# Nanobody substitutions against a peptidase M15C domain

The target is a peptidase M15C domain-containing protein from Methylocystis.

Target sequence: MQWPNEHKAGELIAFYGDPVLHSSINPKWEHDNIVDLNPPYAMRYSWGPPVTRLRFHRKCRDAFGEALLVIKKLYGTQADIEAHRLHLTGGSLMVRLMRGSNSSWSTHSFGAALDIDPEHNPFRRKWRPGFIPIEAAHAFEACGLVWRGANGDVDPMHFQAVAR

Starting nanobody, numbered sequentially along the chain: QVQLVESGGGLVQAGGSLRLSCAASGSTSGIFGMGWYRQAPGKERELVAAIMIFVDDTYYADSVKGRFTISRDNAKNTVYLQMNSLKPEDTAVYYCAAYERYRATPYWGQGTQVTVSS

Co-folded model of the target and the binder:
Amino acid sequence: MQWPNEHKAGELIAFYGDPVLHSSINPKWEHDNIVDLNPPYAMRYSWGPPVTRLRFHRKCRDAFGEALLVIKKLYGTQADIEAHRLHLTGGSLMVRLMRGSNSSWSTHSFGAALDIDPEHNPFRRKWRPGFIPIEAAHAFEACGLVWRGANGDVDPMHFQAVAR
Amino acid sequence: QVQLVESGGGLVQAGGSLRLSCAASGSTSGIFGMGWYRQAPGKERELVAAIMIFVDDTYYADSVKGRFTISRDNAKNTVYLQMNSLKPEDTAVYYCAAYERYRATPYWGQGTQVTVSS
């Protein structure tokens, strides 16, 4: 599946719908488009609470589900997944402007992004050994997702169903 | 920058109730989770209750489930912890925490003491 391009005006809204009403989540859009993902292994928010469900746009939920299932198969046990911090998330659906923008909504606002292990994959840093294992990042890419740590990019926690 | 201010702690007899408040101020638009942690002397800080704003879901530690209720006032950027049926084991410093996507660690409040006497 080809994702909308975030650099081409209107493509995200045309594909995912408009998630914002009066600077907050649009309730009708949320009801019509947002679905649950039950993770295939135990996950928790990096700041503590367990994940009972993740929320995504219906058009991309299955791609993220497949990526997490590939992670589970690649690492085998919950203990090995946790040893690589692949159980930690910064979240998925999040209605907000991109940092440093007055007008561009974050790909999280469309339910089209997932952050993994933000503490060890900090924003504005290029990927290096000790960040997310490269094999895990490639598992997301193999499911058609875009990794914002690829090719020297500077958001290594971030995976999205949005093309660049 | 986000600042968190806790209030509502104090001394209470076992079986009593307290309501903690945590007011968030500053650049709060990026906060997607808030919660309460507690730390008793000589123990590690533990998550007690949390609210995940965009998932519309709550979490409670097993030790407080059914006795504590977390809630959020959408208009005031404030979360509350209603603590009922308090036990001496609930004695701790209670910390409010707020999580923002671009931070590696949460924002922390200064803490408020809760002491439950027999």
């Amino acid at each position: 599946m080809q994702w909308p391009n975030e650099h081409k005006a209107g493509e995200l809204i045309a594909f995912y719908g408009d998630p914002v009403l009066h600077s907050s989540i649009n309730p009708k859009w949320e009801h019509d488009n947002i679905v649950d993902l039950n993770p295939p292994y135990a996950m928790r928010y990096s700041w503590g609470p367990p994940v009972t469900r993740l929320r995504f746009h219906r058009k991309c939920r299955d791609a993220f589900g497949e990526a997490l299932l590939v992670i589970k198969k690649l690492y085998g046990t919950q203990a090995d997944i946790e040893a690589h911090r692949l159980h930690l998330t910064g979240g998925s659906l999040m209605v907000r402007l991109m940092r440093g923008s007055n007008s561009s909504w974050s790909t999280h606002s469309f339910g089209a992004a997932l952050d993994i292990d933000p503490e060890h994959n900090p924003f504005r840093r290029k990927w290096r050994p000790g960040f997310i294992p490269i094999e895990a990042a490639h598992a997301f890419e193999a499911c058609g997702l875009v990794w914002r740590g690829a090719n020297g990019d500077v958001d290594p926690m971030h995976f999205q169903a949005v093309a660049r | 920058q986000v600042q968190l201010v806790e209030s509502g702690g104090g001394l209470v007899q076992a079986g009593g109730s307290l309501r903690l408040s945590c007011a968030a101020s500053g650049s709060t638009s990026g906060i997607f989770g808030m919660g309460w942690y507690r730390q008793a002397p000589g123990k590690e800080r533990e998550l007690v209750a949390a609210i995940m704003i965009f998932v519309d879901d709550t979490y409670y530690a097993d030790s407080v489930k059914g006795r504590f209720t977390i809630s959020r006032d959408n208009a005031k950027n404030t979360v509350y912890l209603q603590m009922n049926s308090l036990k001496p084991e609930d004695t701790a410093v209670y910390y409010c925490a707020a999580y923002e996507r671009y931070r590696a660690t949460p924002y922390w409040g200064q803490g408020t003491q809760v002491t439950v006497s027999s």

All structures and binding effects described here are computed predictions, not experimental measurements.

## 1. G35S+Y99F

The nanobody's Gly35, in CDR1, grazes the target's Trp47. Tyr99, in CDR3, packs against the same tryptophan and hydrogen-bonds to the target's Ser46.

The pair is predicted to destabilize the complex severely, so the starting design remains the parent sequence. No reliable pose emerges. Serine adds bulk near Trp47 and phenylalanine removes a hydroxyl, but their effects cannot be separated.

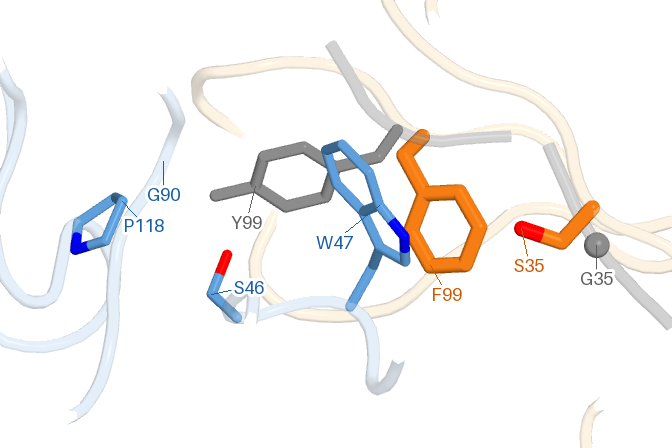
G35S+Y99F near target Ser46 and Trp47, with old side chains in gray, new ones in orange and target residues in blue. These views use one predicted model apiece and draw its polar contacts as dashes; the text counts only contacts that most of the models share.

## 2. E100N+Y102F+A104V

In CDR3, Glu100 has no consistent partner, Tyr102 rests against the target's Arg99 and Phe123, and Ala104 touches the target's Glu119.

These substitutions are expected to hurt binding and are dropped. The design has no dependable pose to show whether the lost charge, the missing hydroxyl or the bulkier valine matters most.

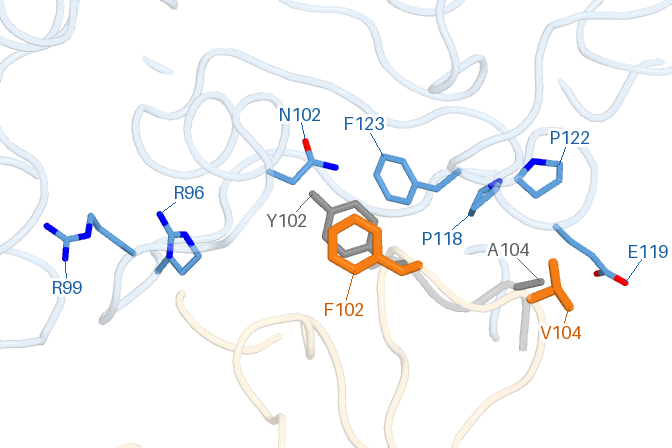
Y102F+A104V near target Arg99, Glu119 and Phe123.

## 3. M52L

Met52, in CDR2, lies against the target's Tyr45 and Pro49.

Leucine is predicted to destabilize the complex, and methionine stays. The binding geometry becomes uncertain. Both side chains are hydrophobic, so shape may be the issue: flexible methionine could fit between these rings in a way that branched leucine cannot.

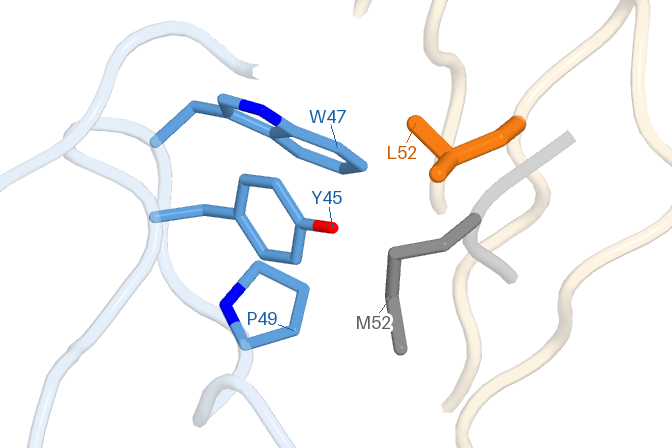
M52L beside target Tyr45, Trp47 and Pro49.

## 4. Y99Q

The nanobody's Tyr99 hydrogen-bonds to the target's Ser46 and packs against Trp47.

Glutamine is expected to help binding, and this design becomes the parent sequence. Gln99 still touches Trp47 but gives up the bond to Ser46, which therefore appears dispensable. The contacts do not explain the gain itself.

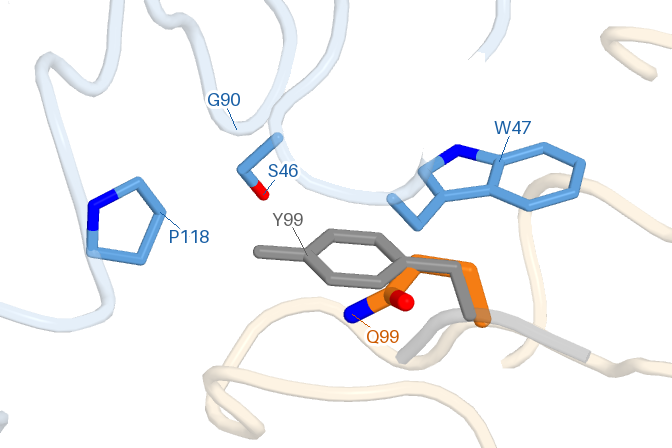
Y99Q beside target Ser46 and Trp47.

## 5. G33H+D57N

Gly33, in CDR1, only brushes the target's Trp47, while Asp57, in CDR2, hydrogen-bonds to the target's Thr52.

A large destabilization is predicted, and neither substitution is kept. No trustworthy pose is found. Histidine may crowd a spot that held no side chain, or neutral asparagine may be a weaker hydrogen-bond acceptor than aspartate.

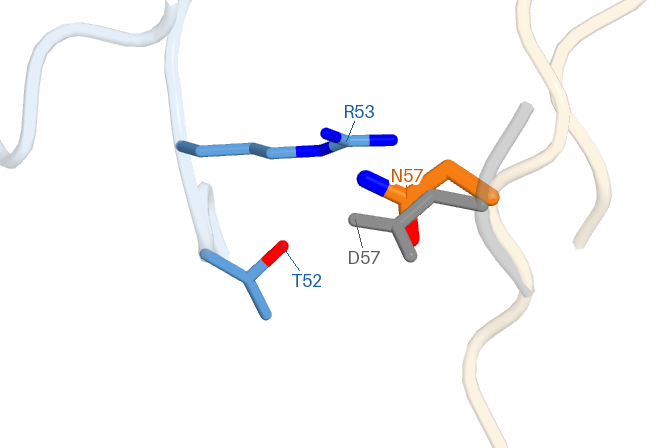
D57N near target Thr52 and Arg53, with the variant overlaid on the earlier design's pose.

## 6. R101N

Arg101, in CDR3, forms salt bridges with the target's Asp115 and Asp155, hydrogen-bonds to His108 and His158, and packs against Met94, Trp105 and His108.

Predicted stability is essentially unchanged, so the parent sequence stands. Asn101 retains Met94 and hydrogen-bonds to the target's Arg96 and Asp115. The nanobody's Phe32 also gains contact with Tyr45, and Tyr102 with Arg99. These interactions may offset the lost salt bridges, whose worth is reduced by the cost of stripping water from charged groups.

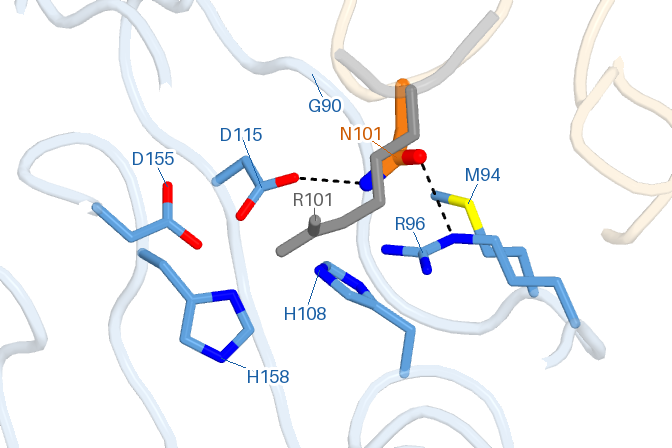
R101N among target Met94, Arg96, His108, Asp115 and Asp155.

## 7. F32M+R101N

Phe32, in CDR1, packs against the target's Gly90 and Met94. Arg101 again starts from its network with the target's aspartates and histidines.

Together the substitutions are predicted to stabilize the complex, and both enter the parent sequence. Met32 touches Tyr45 and Gly90, while Asn101 touches Met94 and hydrogen-bonds to Asp115. The nanobody's Tyr102 leaves Phe123 for Arg96 and Arg99. Since R101N alone is neutral, the gain probably comes from F32M, at least alongside Asn101. A slimmer side chain may fit better than the ring.

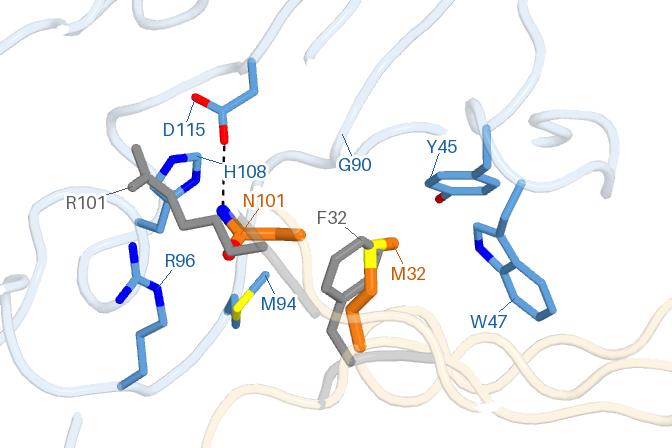
F32M+R101N near target Tyr45, Gly90, Met94 and Asp115.

## 8. A50S+Y102D

Ala50, in CDR2, sits against the target's Trp47 and Pro49. Tyr102, in CDR3, lies along the target's Arg96 and Arg99.

This design is expected to hurt binding and is set aside. Asp102 forms salt bridges with both arginines but also approaches the target's negatively charged Asp115. Ser50 loses Trp47, and the nanobody's Leu47 and Met52 lose Gly48 and Pro49, respectively. Charge repulsion, looser packing or both could outweigh the new salt bridges.

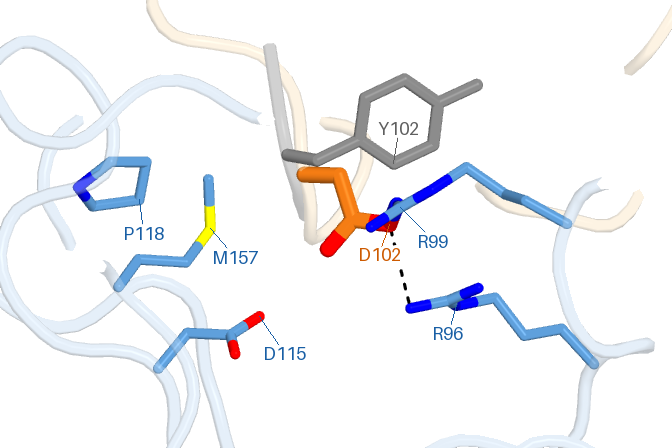
Y102D near target Arg96, Arg99 and Asp115.

## 9. F54L

The ring of Phe54, in CDR2, covers the target's Leu93, Met94 and Val95, and its backbone hydrogen-bonds to the target's Arg55.

The model predicts a less stable complex, so phenylalanine is retained. Leu54 reaches only Met94 and loses the backbone bond, while the nanobody's Met32 slips off Gly90. Leucine seems too small to span this hydrophobic patch.

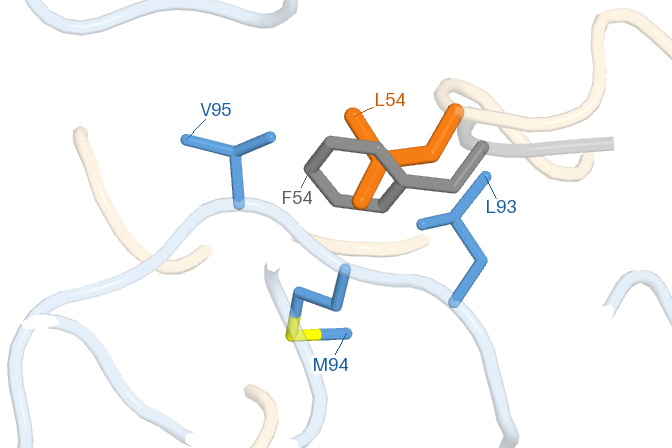
F54L against target Leu93, Met94 and Val95.

## 10. M32N

Met32, in CDR1, contacts the target's Tyr45 and Gly90.

Asparagine is predicted to stabilize the complex and joins the parent sequence. Asn32 hydrogen-bonds to the backbone of Gly90 and packs against Met94, although the nanobody's Tyr102 loses contact with Arg96. Glycine leaves its backbone accessible, which may explain why a short amide does better than methionine or phenylalanine, whose side chains mainly offer packing.

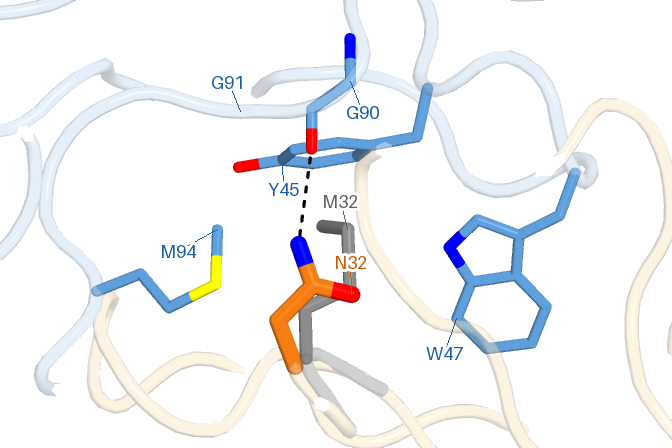
M32N near target Tyr45, Gly90 and Met94.

## 11. V55H

Val55, in CDR2, packs against the target's Arg53 and Arg55 and makes a backbone hydrogen bond to Arg53.

Histidine is expected to hurt, leaving valine in place. His55 keeps the backbone bond and adds a hydrogen bond to the target's Tyr45, while the nanobody's Asp57 gains a salt bridge with Arg53. However, position 55 no longer packs against Arg53, and Phe54 loses Leu93. The polar gains may not repay this lost packing.

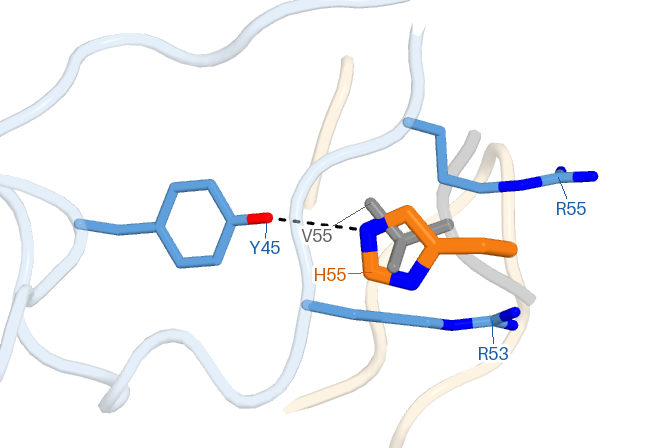
V55H among target Tyr45, Arg53 and Arg55.

## 12. A104S

Ala104, in CDR3, touches the target's Glu119.

No appreciable change in stability is predicted, and the parent sequence keeps alanine. Ser104 makes the same contact without adding a hydrogen bond, so its hydroxyl appears to contribute little.

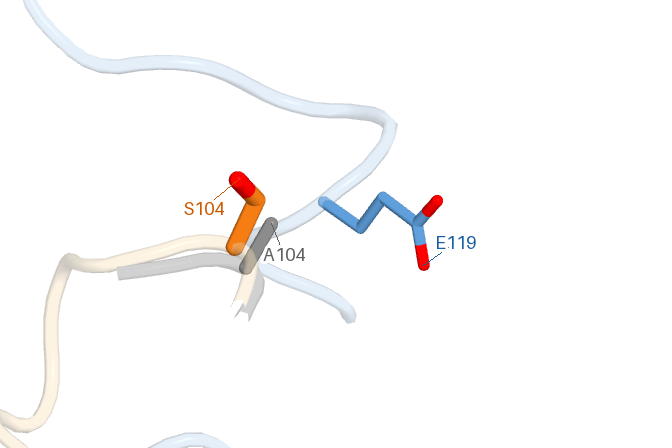
A104S beside target Glu119.

## 13. F54Y

The nanobody's Phe54 spans the target's Leu93, Met94 and Val95, with a backbone hydrogen bond to Arg55.

Tyrosine is expected to help binding and is carried forward. Tyr54 preserves all these contacts and adds a hydrogen bond to the backbone of Val95. The nanobody's Tyr102 also regains Arg96. The likely advantage is that tyrosine keeps the aromatic coverage leucine lacks while placing a hydroxyl near a backbone partner.

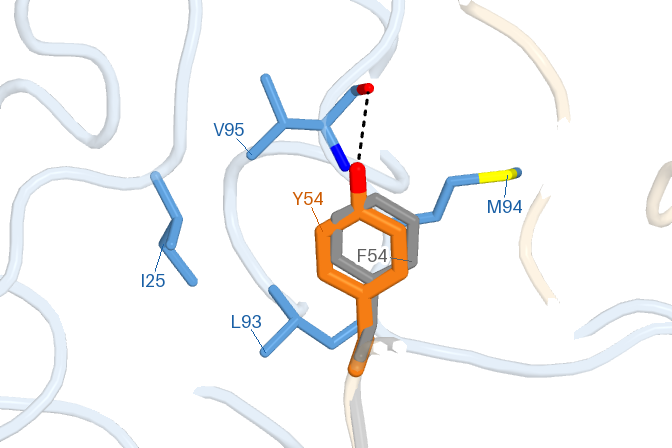
F54Y against target Leu93, Met94 and Val95.

## 14. Q99Y+E100D+P106L

In CDR3, Gln99 and Pro106 both touch the target's Trp47, while Glu100 has no steady contact.

The combination is predicted to stabilize the complex and becomes the parent sequence. Tyr99 packs against Trp47 and Gly90, Leu106 touches Trp47, and Asp100 remains without a partner. The nanobody's Asn101 gains a hydrogen bond to the Gly90 backbone, and both Asn101 and Tyr102 form backbone bonds with the target's Arg99. Meanwhile, Tyr102 loses Met157 and Ala104 loses Glu119.

The loop may have settled into a better fit, but no single substitution can be credited. Because glutamine outperforms tyrosine in design 4, the preference at position 99 may depend on its surroundings.

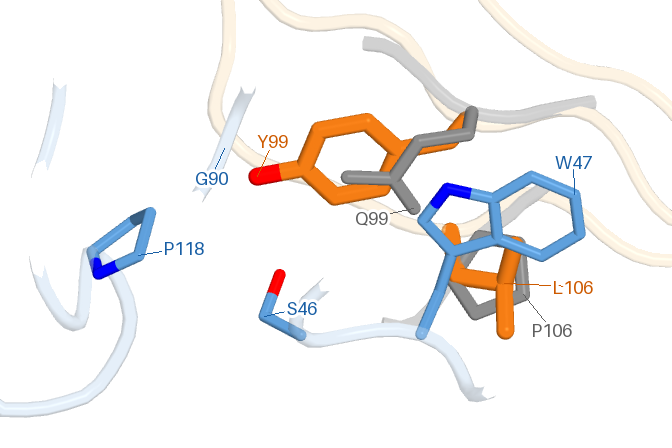
Q99Y+P106L near target Trp47 and Gly90.

## 15. A50Y+Y54K+L106T

In CDR2, Ala50 contacts the target's Trp47 and Pro49, and Tyr54 covers Leu93, Met94 and Val95 while hydrogen-bonding to Arg55 and Val95. Leu106, in CDR3, rests on Trp47.

These substitutions are expected to hurt badly, and all are discarded. With no credible pose, the cause is uncertain. Tyrosine could overfill position 50, lysine brings charge to a hydrophobic patch, and threonine offers Trp47 less nonpolar surface.

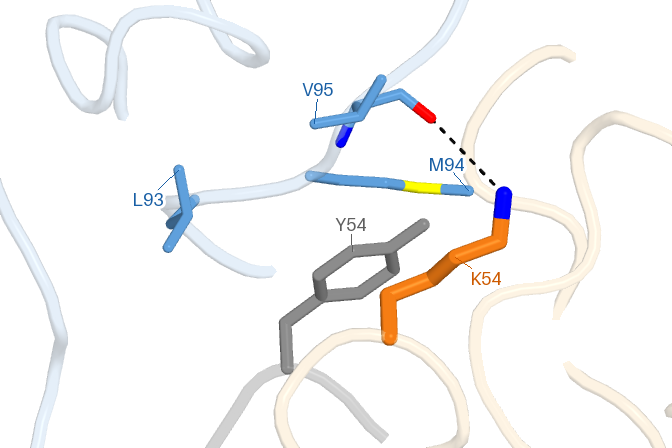
Y54K near target Leu93, Met94 and Val95.

## 16. G33M

Gly33, in CDR1, makes only glancing contact with the target's Trp47.

Methionine is predicted to destabilize the complex greatly, so glycine stays. Met33 packs against Trp47, but the nanobody's Leu106 loses that tryptophan and Ala50 loses Pro49. The added bulk probably displaces its neighbors, or the loop may need glycine's backbone freedom. Either reading also fits design 5, which places histidine here.

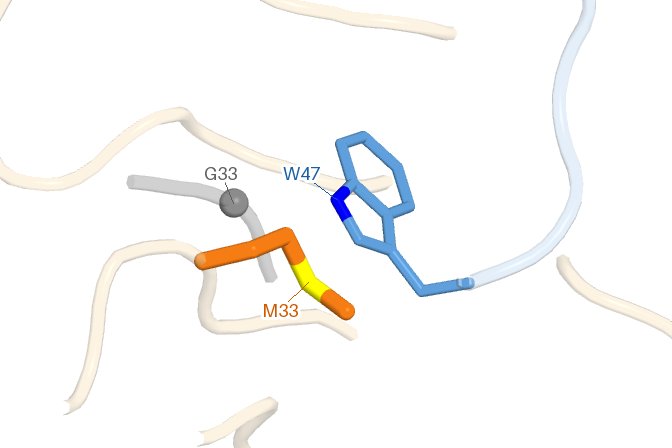
G33M beside target Trp47.

## The resulting nanobody

Design 14 is the best overall, with a confidently modelled interface and a far more stable predicted complex than the starting nanobody. Its net changes are F32N+F54Y+E100D+R101N+P106L, as position 99 has returned to tyrosine.

Final sequence: QVQLVESGGGLVQAGGSLRLSCAASGSTSGINGMGWYRQAPGKERELVAAIMIYVDDTYYADSVKGRFTISRDNAKNTVYLQMNSLKPEDTAVYYCAAYDNYRATLYWGQGTQVTVSS

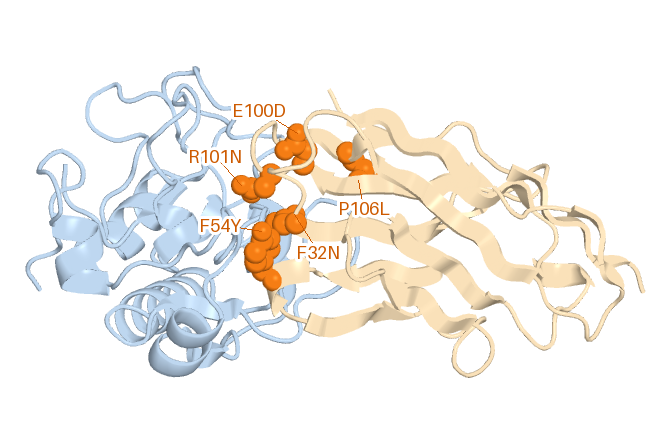
The whole final complex, with the target in pale blue, the nanobody in pale orange and side chains that differ from the start as orange spheres.

## What the predictions favor

Around the target's loop from Tyr45 to Pro50, the predictions favor close, largely nonpolar packing. The nanobody's Tyr37, Ala50, Tyr99 and Leu106 surround Trp47, while its Leu47, Met52 and Tyr59 cover neighboring residues. Position 33 does best as glycine, and position 52 prefers methionine to leucine.

The target's patch from Leu93 to Val95 favors an aromatic ring at nanobody position 54, especially tyrosine, which also bonds to the backbone. Beside it, compact Val55 packs against the target's Arg53 and Arg55, and Asp57 bonds to Thr52.

Near the target's Gly90, a short amide is favored at nanobody position 32. Asn101 also bonds to that backbone and to Arg96 and Asp115, although alone it only matches arginine. Tyr102 lies along the target's Arg96 and Arg99.

The predictions argue against adding bulk at position 33, shrinking the side chain at 54, or giving up established packing for extra polar contacts. Both designs that gain salt bridges while losing packing are expected to bind less well.